# Designing a minibinder against a DUF2914 domain-containing protein

The target is a DUF2914 domain-containing protein.

Target sequence: MKKMWIIFIIFLISCESKEKVTGLVDYATEPVIEDILLAKRIYDGMPQGIADYFYRGDTVNLWILWEESRDTHEITSLWFNPSGNLEDSLTLRIVAGKHLITIFSKPMAMYSDTGEWEIAVFSDGDFKASVIFYLDE

Starting binder sequence: MTRKEFDELFEEIKEELEELKEEEGEDADYDIQKGMVLTKDGKVELLEIMIEFNNKRLAEKFLKRLEKILQ

Predicted complex (target, then binder):
């Protein structure tokens, strides 16, 4: 007997047009993280209340500044609870550009496990970074 | 859509989901996440909301409400 999970994704996309340059292999295609942090709020795309300690009912915001992305990449966050189990994942697509910002936000439920959580960040399945926060009652 | 409008939409969706969860009873639940991709200047490149349900009826009822929210 297996529960079925229904995944519903709402995409609202605003894209700039850009020229695509085709040619020889680009040696530096991996996106590079410039900065990564957790915050209690996001205002005008910028973090407020930078912290690694949160309470049930808070929204935990993972804010990532990418130095450069030379191609389209899928950026995935994996959220592990204190027992080491995967609770959530979300994937965002970044295009070519400099200083792009990705923000992953999870409202922590009043029943979320208290303790040490880990968020692992991947680009196209390649590990880039992890951050840890503590969730309190 | 602006970041503010997106954040307001996200909160409205959470409110509707909580109402539906109460209606469906003890075992019905959802999980919600939000994602954004921005330029450094704050220009929106991508906005995303992800919702998972453990209950098909809850998901179906939410889809009907979502149509009204997005009008």
């Amino acid at each position: 007997m297996k529960k079925m999970w229904i995944i519903f994704i709402i995409f609202l996309i605003s894209c700039e047009s850009k020229e695509k340059v085709t040619g020889l292999v680009d040696y530096a295609t991996e996106p590079v993280i410039e900065d990564i942090l957790l915050a209690k709020r996001i205002y005008d795309g910028m973090p407020q209340g930078i912290a690694d300690y949160f309470y049930r009912g808070d929204t935990v915001n993972l804010w990532i500044l990418w130095e450069e992305s030379r191609d389209t990449h899928e950026i995935t966050s994996l959220w592990f609870n204190p027992s080491g189990n995967l609770e959530d994942s979300l994937t965002l697509r970044i295009v070519a550009g400099k200083h792009l910002i990705t923000i992953f936000s999870k409202p922590m439920a009043m029943y979320s496990d208290t303790g040490e959580w880990e968020i692992a960040v991947f680009s196209d399945g390649d590990f880039k970074a992890s951050v840890i926060f503590y969730l309190d009652e | 859509m602006t970041r503010k409008e997106f954040d307001e939409l996200f909160e409205e969706i959470k409110e509707e989901l909580e109402e539906l969860k109460e209606e469906e009873g003890e075992d019905a639940d959802y999980d919600i996440q939000k994602g954004m991709v921005l330029t450094k200047d704050g220009k929106v490149e991508l906005l995303e909301i992800m919702i998972e349900f453990n209950n098909k009826r809850l998901a179906e009822k939410f889809l009907k409400r979502l149509e009204k929210i997005l009008q």

Every structure and binding effect described here is computed, and none has been measured.

## The second strand and its neighbours

Binder Glu52 rests against target Trp5 and Ile7, near the similarly charged Asp88, while binder Lys56 touches target Ile6. How does E52D+K56E change predicted binding?

Result: It boosts predicted binding, and this mutant becomes the working design. Asp52 meets target Met4 and stays near Asp88, while binder Glu56 and Ala59 settle against target Trp5. Better packing around that indole ring may help, though neither mutation is tested alone.

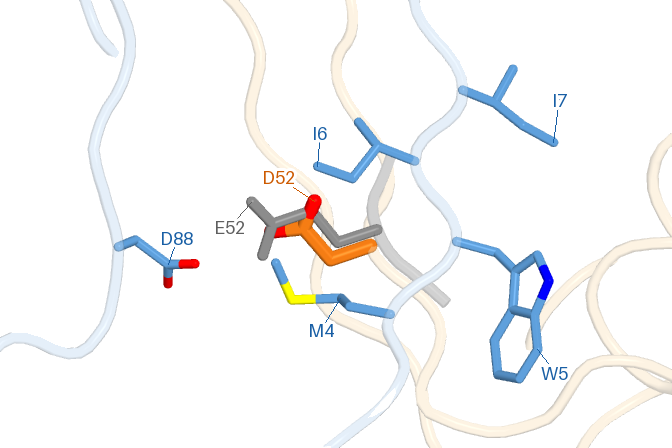
E52D near target Met4, Trp5, Ile7 and Asp88, with the old side chain gray, the new one orange and target residues blue. The close-ups each come from a single predicted structure, whose polar contacts are dashed; the text follows the consensus of the predictions, so the two can differ.

Binder Thr39 grazes target His99 through Ile101. Binder Glu45 pairs backbones with target Ile13 and touches Cys15, and binder Glu48 lies against target Ile10, Leu90 and Leu92. What would you expect T39L+E45I+E48L to do to binding strength, if anything?

Result: Probably weaken it greatly, as the prediction finds no reliable placement for the binder. Hydrophobic side chains do not automatically suit a hydrophobic surface, but which mutation is responsible remains unclear.

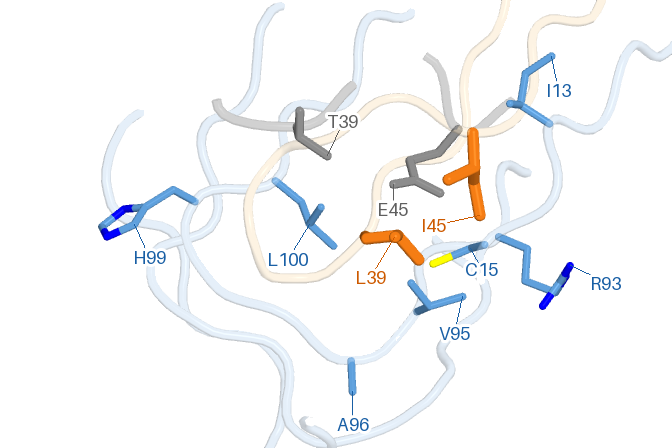
E45I and T39L laid onto the earlier pose, near target Ile13, Cys15 and His99.

Binder Met50, in the second strand, lies against target Ile6, Phe8 and Leu90. True or false: relative to the working design, would M50G favor binding?

Result: True, by prediction, and M50G is carried forward. Glycine makes little contact itself, but binder Gln33 trades a hydrogen bond to the target's Ser89 backbone for bonds to Trp79 and Asp88, and also leans on Trp79. Removing the methionine side chain plausibly lets this glutamine seat better.

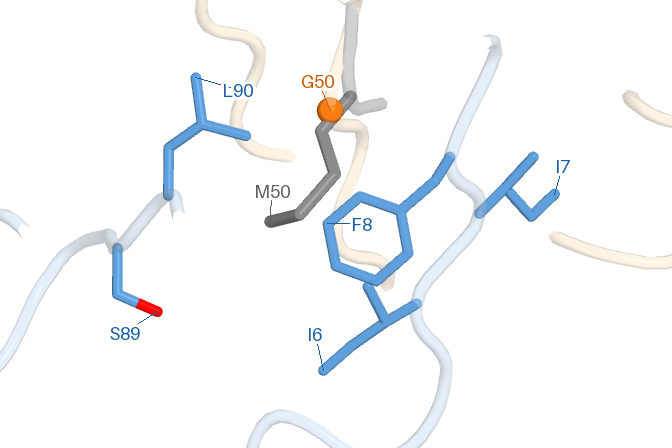
M50G beside target Ile6, Phe8 and Leu90.

## Across the two strands

Binder Gln33, in the first strand, hydrogen-bonds to target Ser77, Trp79 and Asp88 and nestles among Trp79, Leu90 and Lys106. What is the likely effect of Q33Y?

Result: Likely a large loss in predicted binding. No dependable complex emerges. A rigid aromatic ring may be too bulky here and unable to reproduce the amide's hydrogen bonds.

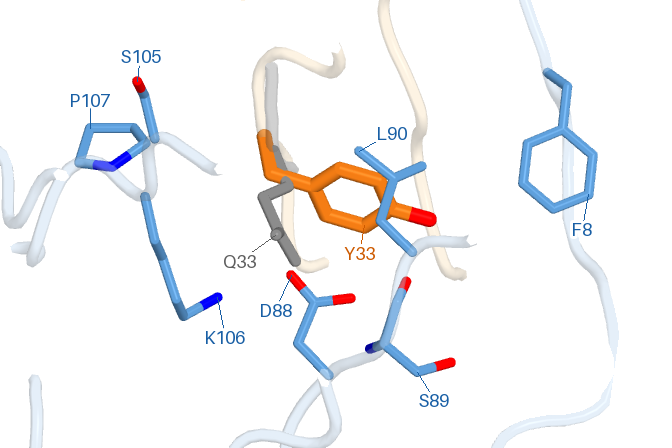
Q33Y laid onto the earlier pose, near target Asp88, Leu90 and Lys106.

Binder Leu47 pairs backbones with target Phe11 and touches Ile13. Binder Gly50 makes little contact, and binder Asp52 sits near target Asp88. Would L47A+G50M+D52E bind better or worse than the working design?

Result: Worse, the prediction says. Ala47 keeps the backbone bond but loses target Ile13, Met50 regains its former contacts, and Glu52 touches target Met4 and Ile6. Binder Gln33 loses its hydrogen bond to target Trp79, consistent with interference from Met50, although the other mutations may contribute.

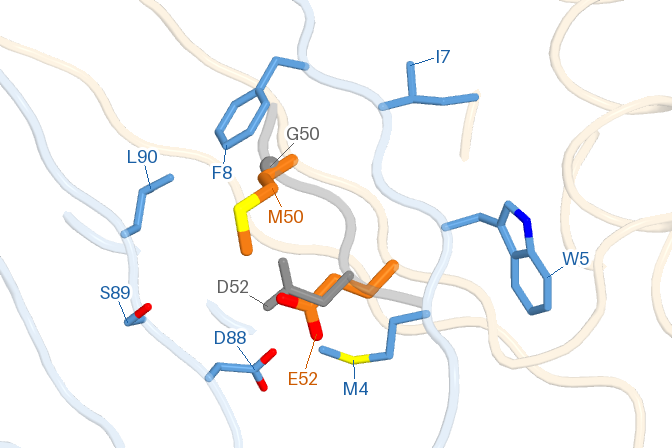
D52E and G50M near target Met4, Phe8, Asp88 and Leu90.

Binder Lys21 hydrogen-bonds to target Tyr111, binder Lys34 touches and pairs backbones with target Ser105, and binder Asp52 still neighbours target Asp88. What does K21N+K34F+D52N do to predicted affinity?

Result: It lowers predicted affinity sharply. Asn21 bonds to the target's Pro107 backbone, Phe34 keeps the contacts with target Ser105, and Asn52 bonds to target Asp88 and the Ser89 backbone. However, the binder shifts, separating its Phe10 from target Pro107 and its Glu48 from target Leu90. That displacement may cost more than the new bonds return.

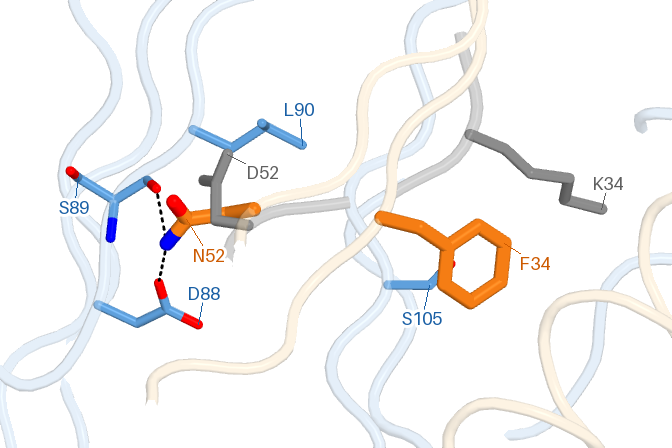
D52N and K34F near target Asp88, Ser89 and Ser105, with the old binder laid onto the new pose.

## The first strand and the flanking helices

Binder Leu38 forms a backbone hydrogen bond with target Ile101. Briefly, how does L38K change predicted binding?

Result: It erodes predicted binding severely, leaving the binder without a well-defined position. Lysine could make the same backbone bond, so the trouble is probably its side chain, which brings a charge to a largely nonpolar stretch.

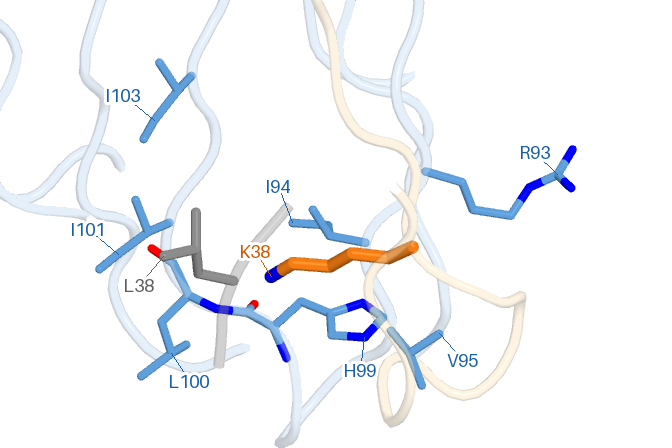
L38K laid onto the earlier pose, near target Ile101 and Ile103.

Binder Lys34 lies against target Ser105, with their backbones hydrogen-bonded. What would you expect K34E to do to binding strength?

Result: Probably weaken it a great deal, with no trustworthy complex predicted. Reversing the charge may upset local electrostatics or the binder's own strand, but the contacts alone do not explain the loss.

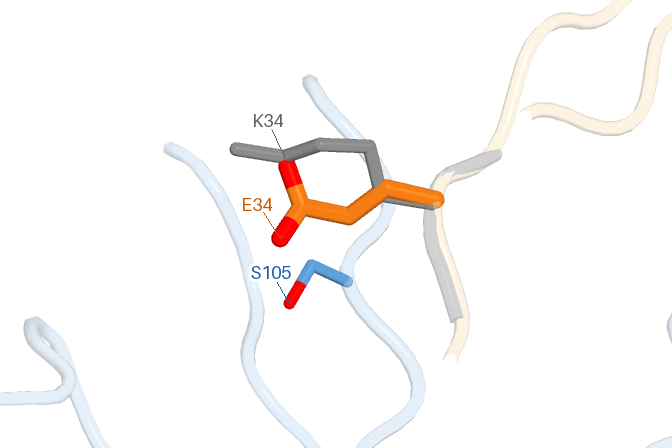
K34E laid onto the earlier pose, beside target Ser105.

Binder Arg3, early in the first helix, only brushes target Gly45, while binder Leu47 contacts target Phe11 and Ile13. True or false: would R3P+L47A favor binding over the working design?

Result: False; it is predicted to disfavor binding strongly. Ala47 retains both contacts, and binder Pro3 and Phe6 reach target Ile13, so the contacts offer no clear cause. Proline might disturb the start of the helix, or alanine might leave the binder's core underfilled.

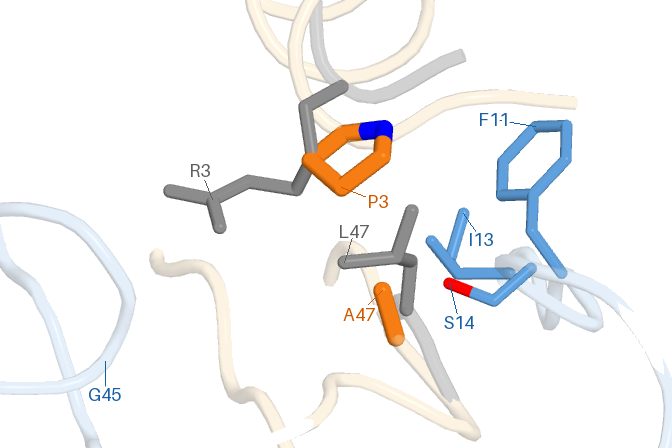
L47A and R3P near target Phe11, Ile13 and Gly45.

Binder Val37 tucks against target Leu92 and Ile94. What is the likely effect of V37F?

Result: Likely a large loss in modelled binding, and the binder cannot be placed with confidence. Valine is compact and well suited to a strand, whereas a phenyl ring probably needs more room than this patch offers.

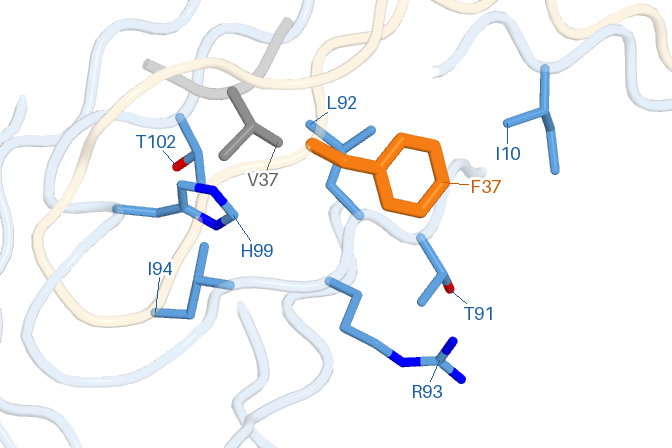
V37F laid onto the earlier pose, near target Leu92, Ile94 and Thr102.

Binder Asp31 forms salt bridges with target Lys3 and Lys106 but also presses against the acidic Glu87 and Asp88. Binder Glu45 now only skims target Leu12, Ile13 and Cys15. Would D31V+E45T bind better or worse than the working design?

Result: Neither; predicted binding is about the same, and the mutations are not kept. Val31 still touches both target acids, while Thr45 pairs backbones with target Ile13 and meets Ser14. Removing attraction and repulsion together at position 31 may roughly cancel out.

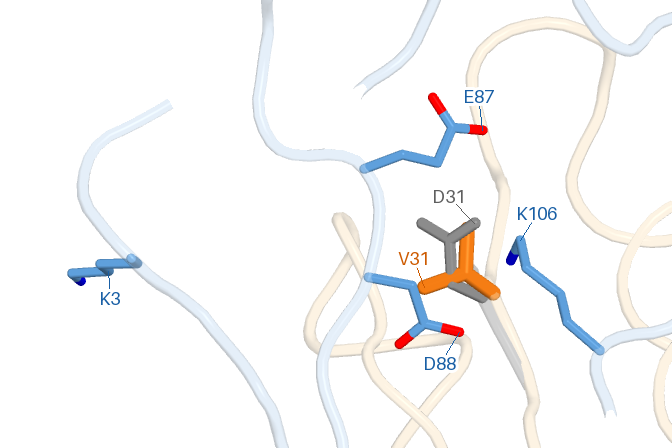
D31V among target Lys3, Glu87, Asp88 and Lys106.

Binder Tyr30 makes glancing contact with target Tyr111, and binder Glu56, in the second helix, rests on target Trp5. What does Y30K+E56F do to predicted affinity?

Result: It lowers predicted affinity substantially. Lys30 remains marginal, but Phe56 touches target Ile13 instead of Trp5, and binder Glu48 picks up target Phe8. This suggests a rearrangement of the target's N-terminal strand, though either mutation could drive the loss.

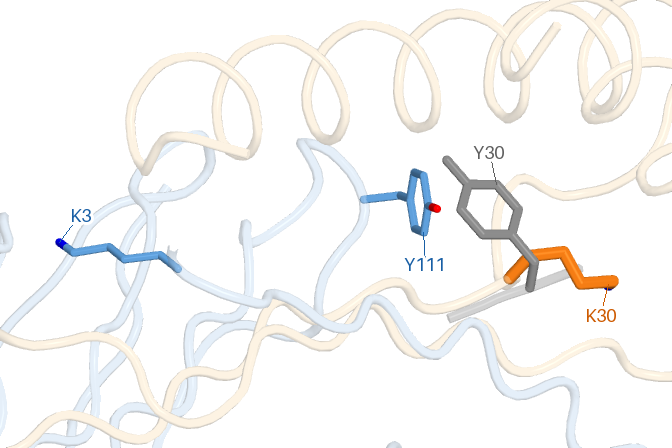
Y30K near target Lys3 and Tyr111.

Return to binder Val37 and its target partners, Leu92 and Ile94. How does V37A change predicted binding?

Result: It erodes predicted binding. Alanine scarcely reaches target Leu92 and loses Ile94. Taken with the larger penalty for phenylalanine, this suggests a space that fits something about the size of valine.

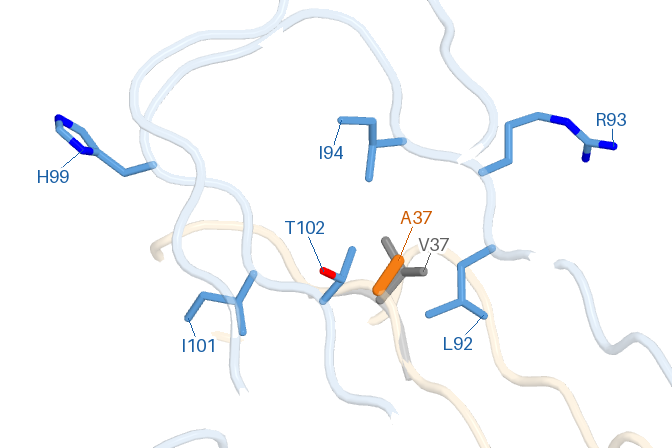
V37A beside target Leu92, Ile94 and Thr102.

## The second strand and the interface rim

Binder Gly50 sits just within reach of target Ile7, Phe8 and Leu90. What would you expect G50E to do to binding strength, if anything?

Result: Probably weaken it, according to the prediction. Glu50 adds contact with target Ile6, Phe8 and Leu90, but binder Gln33 lets go of target Trp79, and binder Lys21 loses its bond to target Tyr111. Like methionine, glutamate seems to gain contacts at the expense of more useful ones, and it also puts a charge among nonpolar groups.

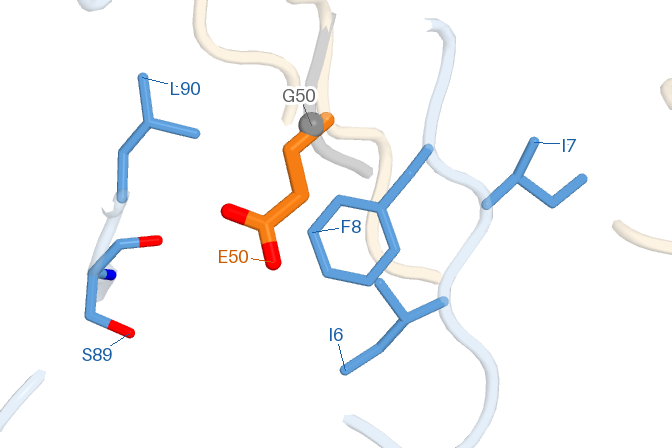
G50E beside target Ile6, Phe8 and Leu90.

Binder Ile49 and Ile51 make backbone hydrogen bonds with target Ile9 and Ile7, respectively. True or false: would I49F+I51L favor binding over the working design?

Result: False; it is expected to disfavor binding. Both positions lose their backbone bonds and keep only faint contact. Isoleucine branches close to the backbone and favors an extended strand, so replacing the pair may loosen the pairing with the target.

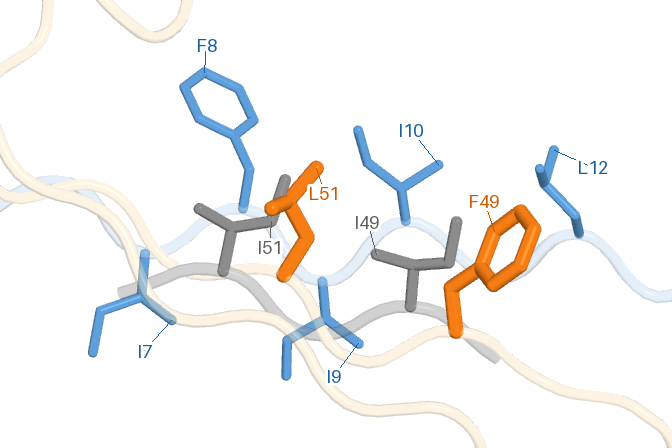
I49F and I51L along target Ile7, Phe8, Ile9 and Ile10.

Binder Gln33 hydrogen-bonds to target Ser77, Trp79 and Asp88. Binder Asp52 lies near that same aspartate, and binder Glu56 touches target Trp5. What is the likely effect of Q33L+D52A+E56K?

Result: Likely a loss in computed binding. Leu33 fits among target Trp79, Leu90 and their neighbours, but without the hydrogen bonds. Ala52 meets target Trp5 and Lys56 meets target Ile6, while the binder's second strand slips by a residue to pair with target Leu12 and Ile10. The missing polar bonds, the slip or both could be responsible.

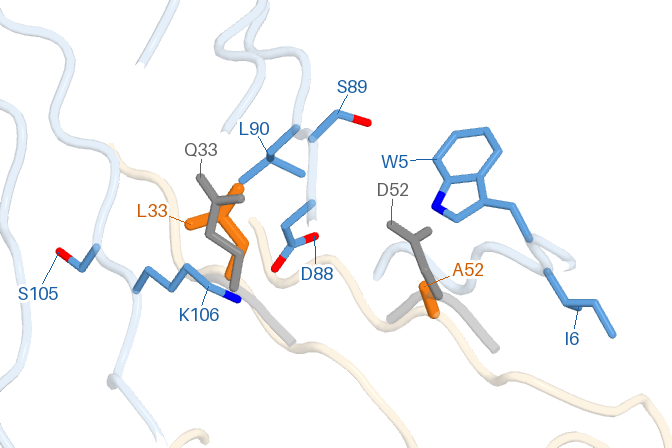
Q33L and D52A near target Trp5, Asp88, Leu90 and Lys106.

Consider binder Gly50 again, with its light contact to target Ile7, Phe8 and Leu90. Would the G50N mutant bind better or worse than the working design?

Result: Worse, as modelled. Asn50 rests on target Phe8 and Leu90, while binder Gln33 no longer leans on target Trp79 and regains its bond to the Ser89 backbone. Even a modest, neutral side chain seems to disturb the arrangement that glycine allows.

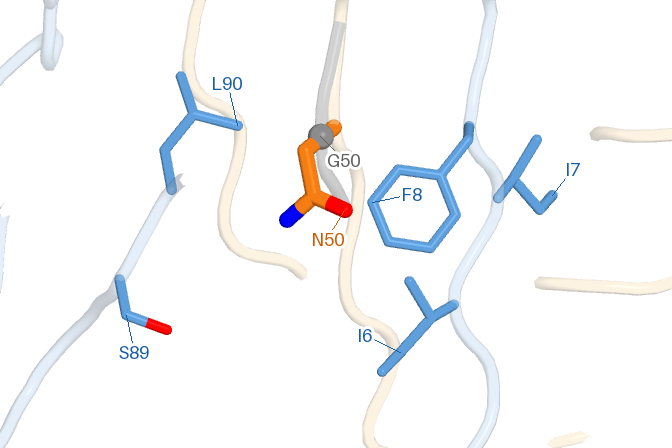
G50N beside target Phe8, Ser89 and Leu90.

Binder Lys21 hydrogen-bonds to target Tyr111, binder Lys40 sits in a loop with no lasting target contact, and binder Asp52 neighbours target Asp88. What does K21R+K40P+D52E do to predicted affinity?

Result: It raises predicted affinity, and all three mutations are kept. Arg21 both bonds to and lies against target Tyr111, Pro40 meets target His99, and Glu52 touches target Ile6 while bonding to the side chain and backbone of Ser89. Longer reach and a stiffer loop may both help. No single mutation can take the credit, particularly since D52E also appears in an earlier, poorer mutant.

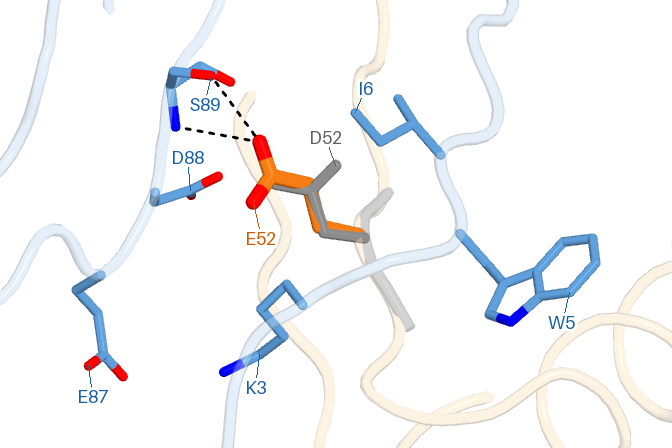
D52E near target Ile6, Asp88 and Ser89.

## What the target wants from a binder

This working design is the best overall, and it is predicted to bind far better than the start, with a confidently modelled interface. It carries K21R+K40P+M50G+K56E, position 52 having returned to glutamate.

Final binder sequence: MTRKEFDELFEEIKEELEELREEEGEDADYDIQKGMVLTPDGKVELLEIGIEFNNERLAEKFLKRLEKILQ

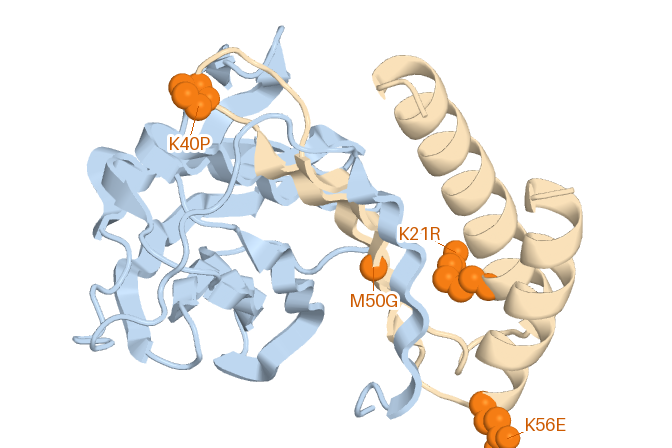
The whole final complex, with the target pale blue, the binder pale orange and the side chains that differ from the start as orange spheres.

The predictions favor a binder that pairs with the target along both strands. Binder Lys34, Met36 and Leu38 bond to the backbone of target Ser105, Ile103 and Ile101, while alternate binder residues from Glu45 to Phe53 follow the target from Ile13 to Trp5. Nonpolar side chains from the binder's helices cover target Trp5, Ile7, Ile9, Phe11 and Pro107.

Single mutations give the clearest preferences for the binder: glycine at 50, apparently making room for a hydrogen-bonding glutamine at 33, along with lysine at 34, a valine-sized hydrophobic group at 37 and leucine at 38. Support for Leu47, Ile49 and Ile51, and for Arg21, Pro40 and Glu56, comes only from combined mutations. Both acids appear at 52 in improved designs, despite the nearby target Asp88.

The predictions disfavor aromatic bulk at binder positions 33 and 37, alanine at 37, a negative charge at 34, a positive charge at 38 and every side chain tried in place of Gly50. They tend to favor preserving the strand pairing and the polar contacts of binder Gln33 over simply adding contact.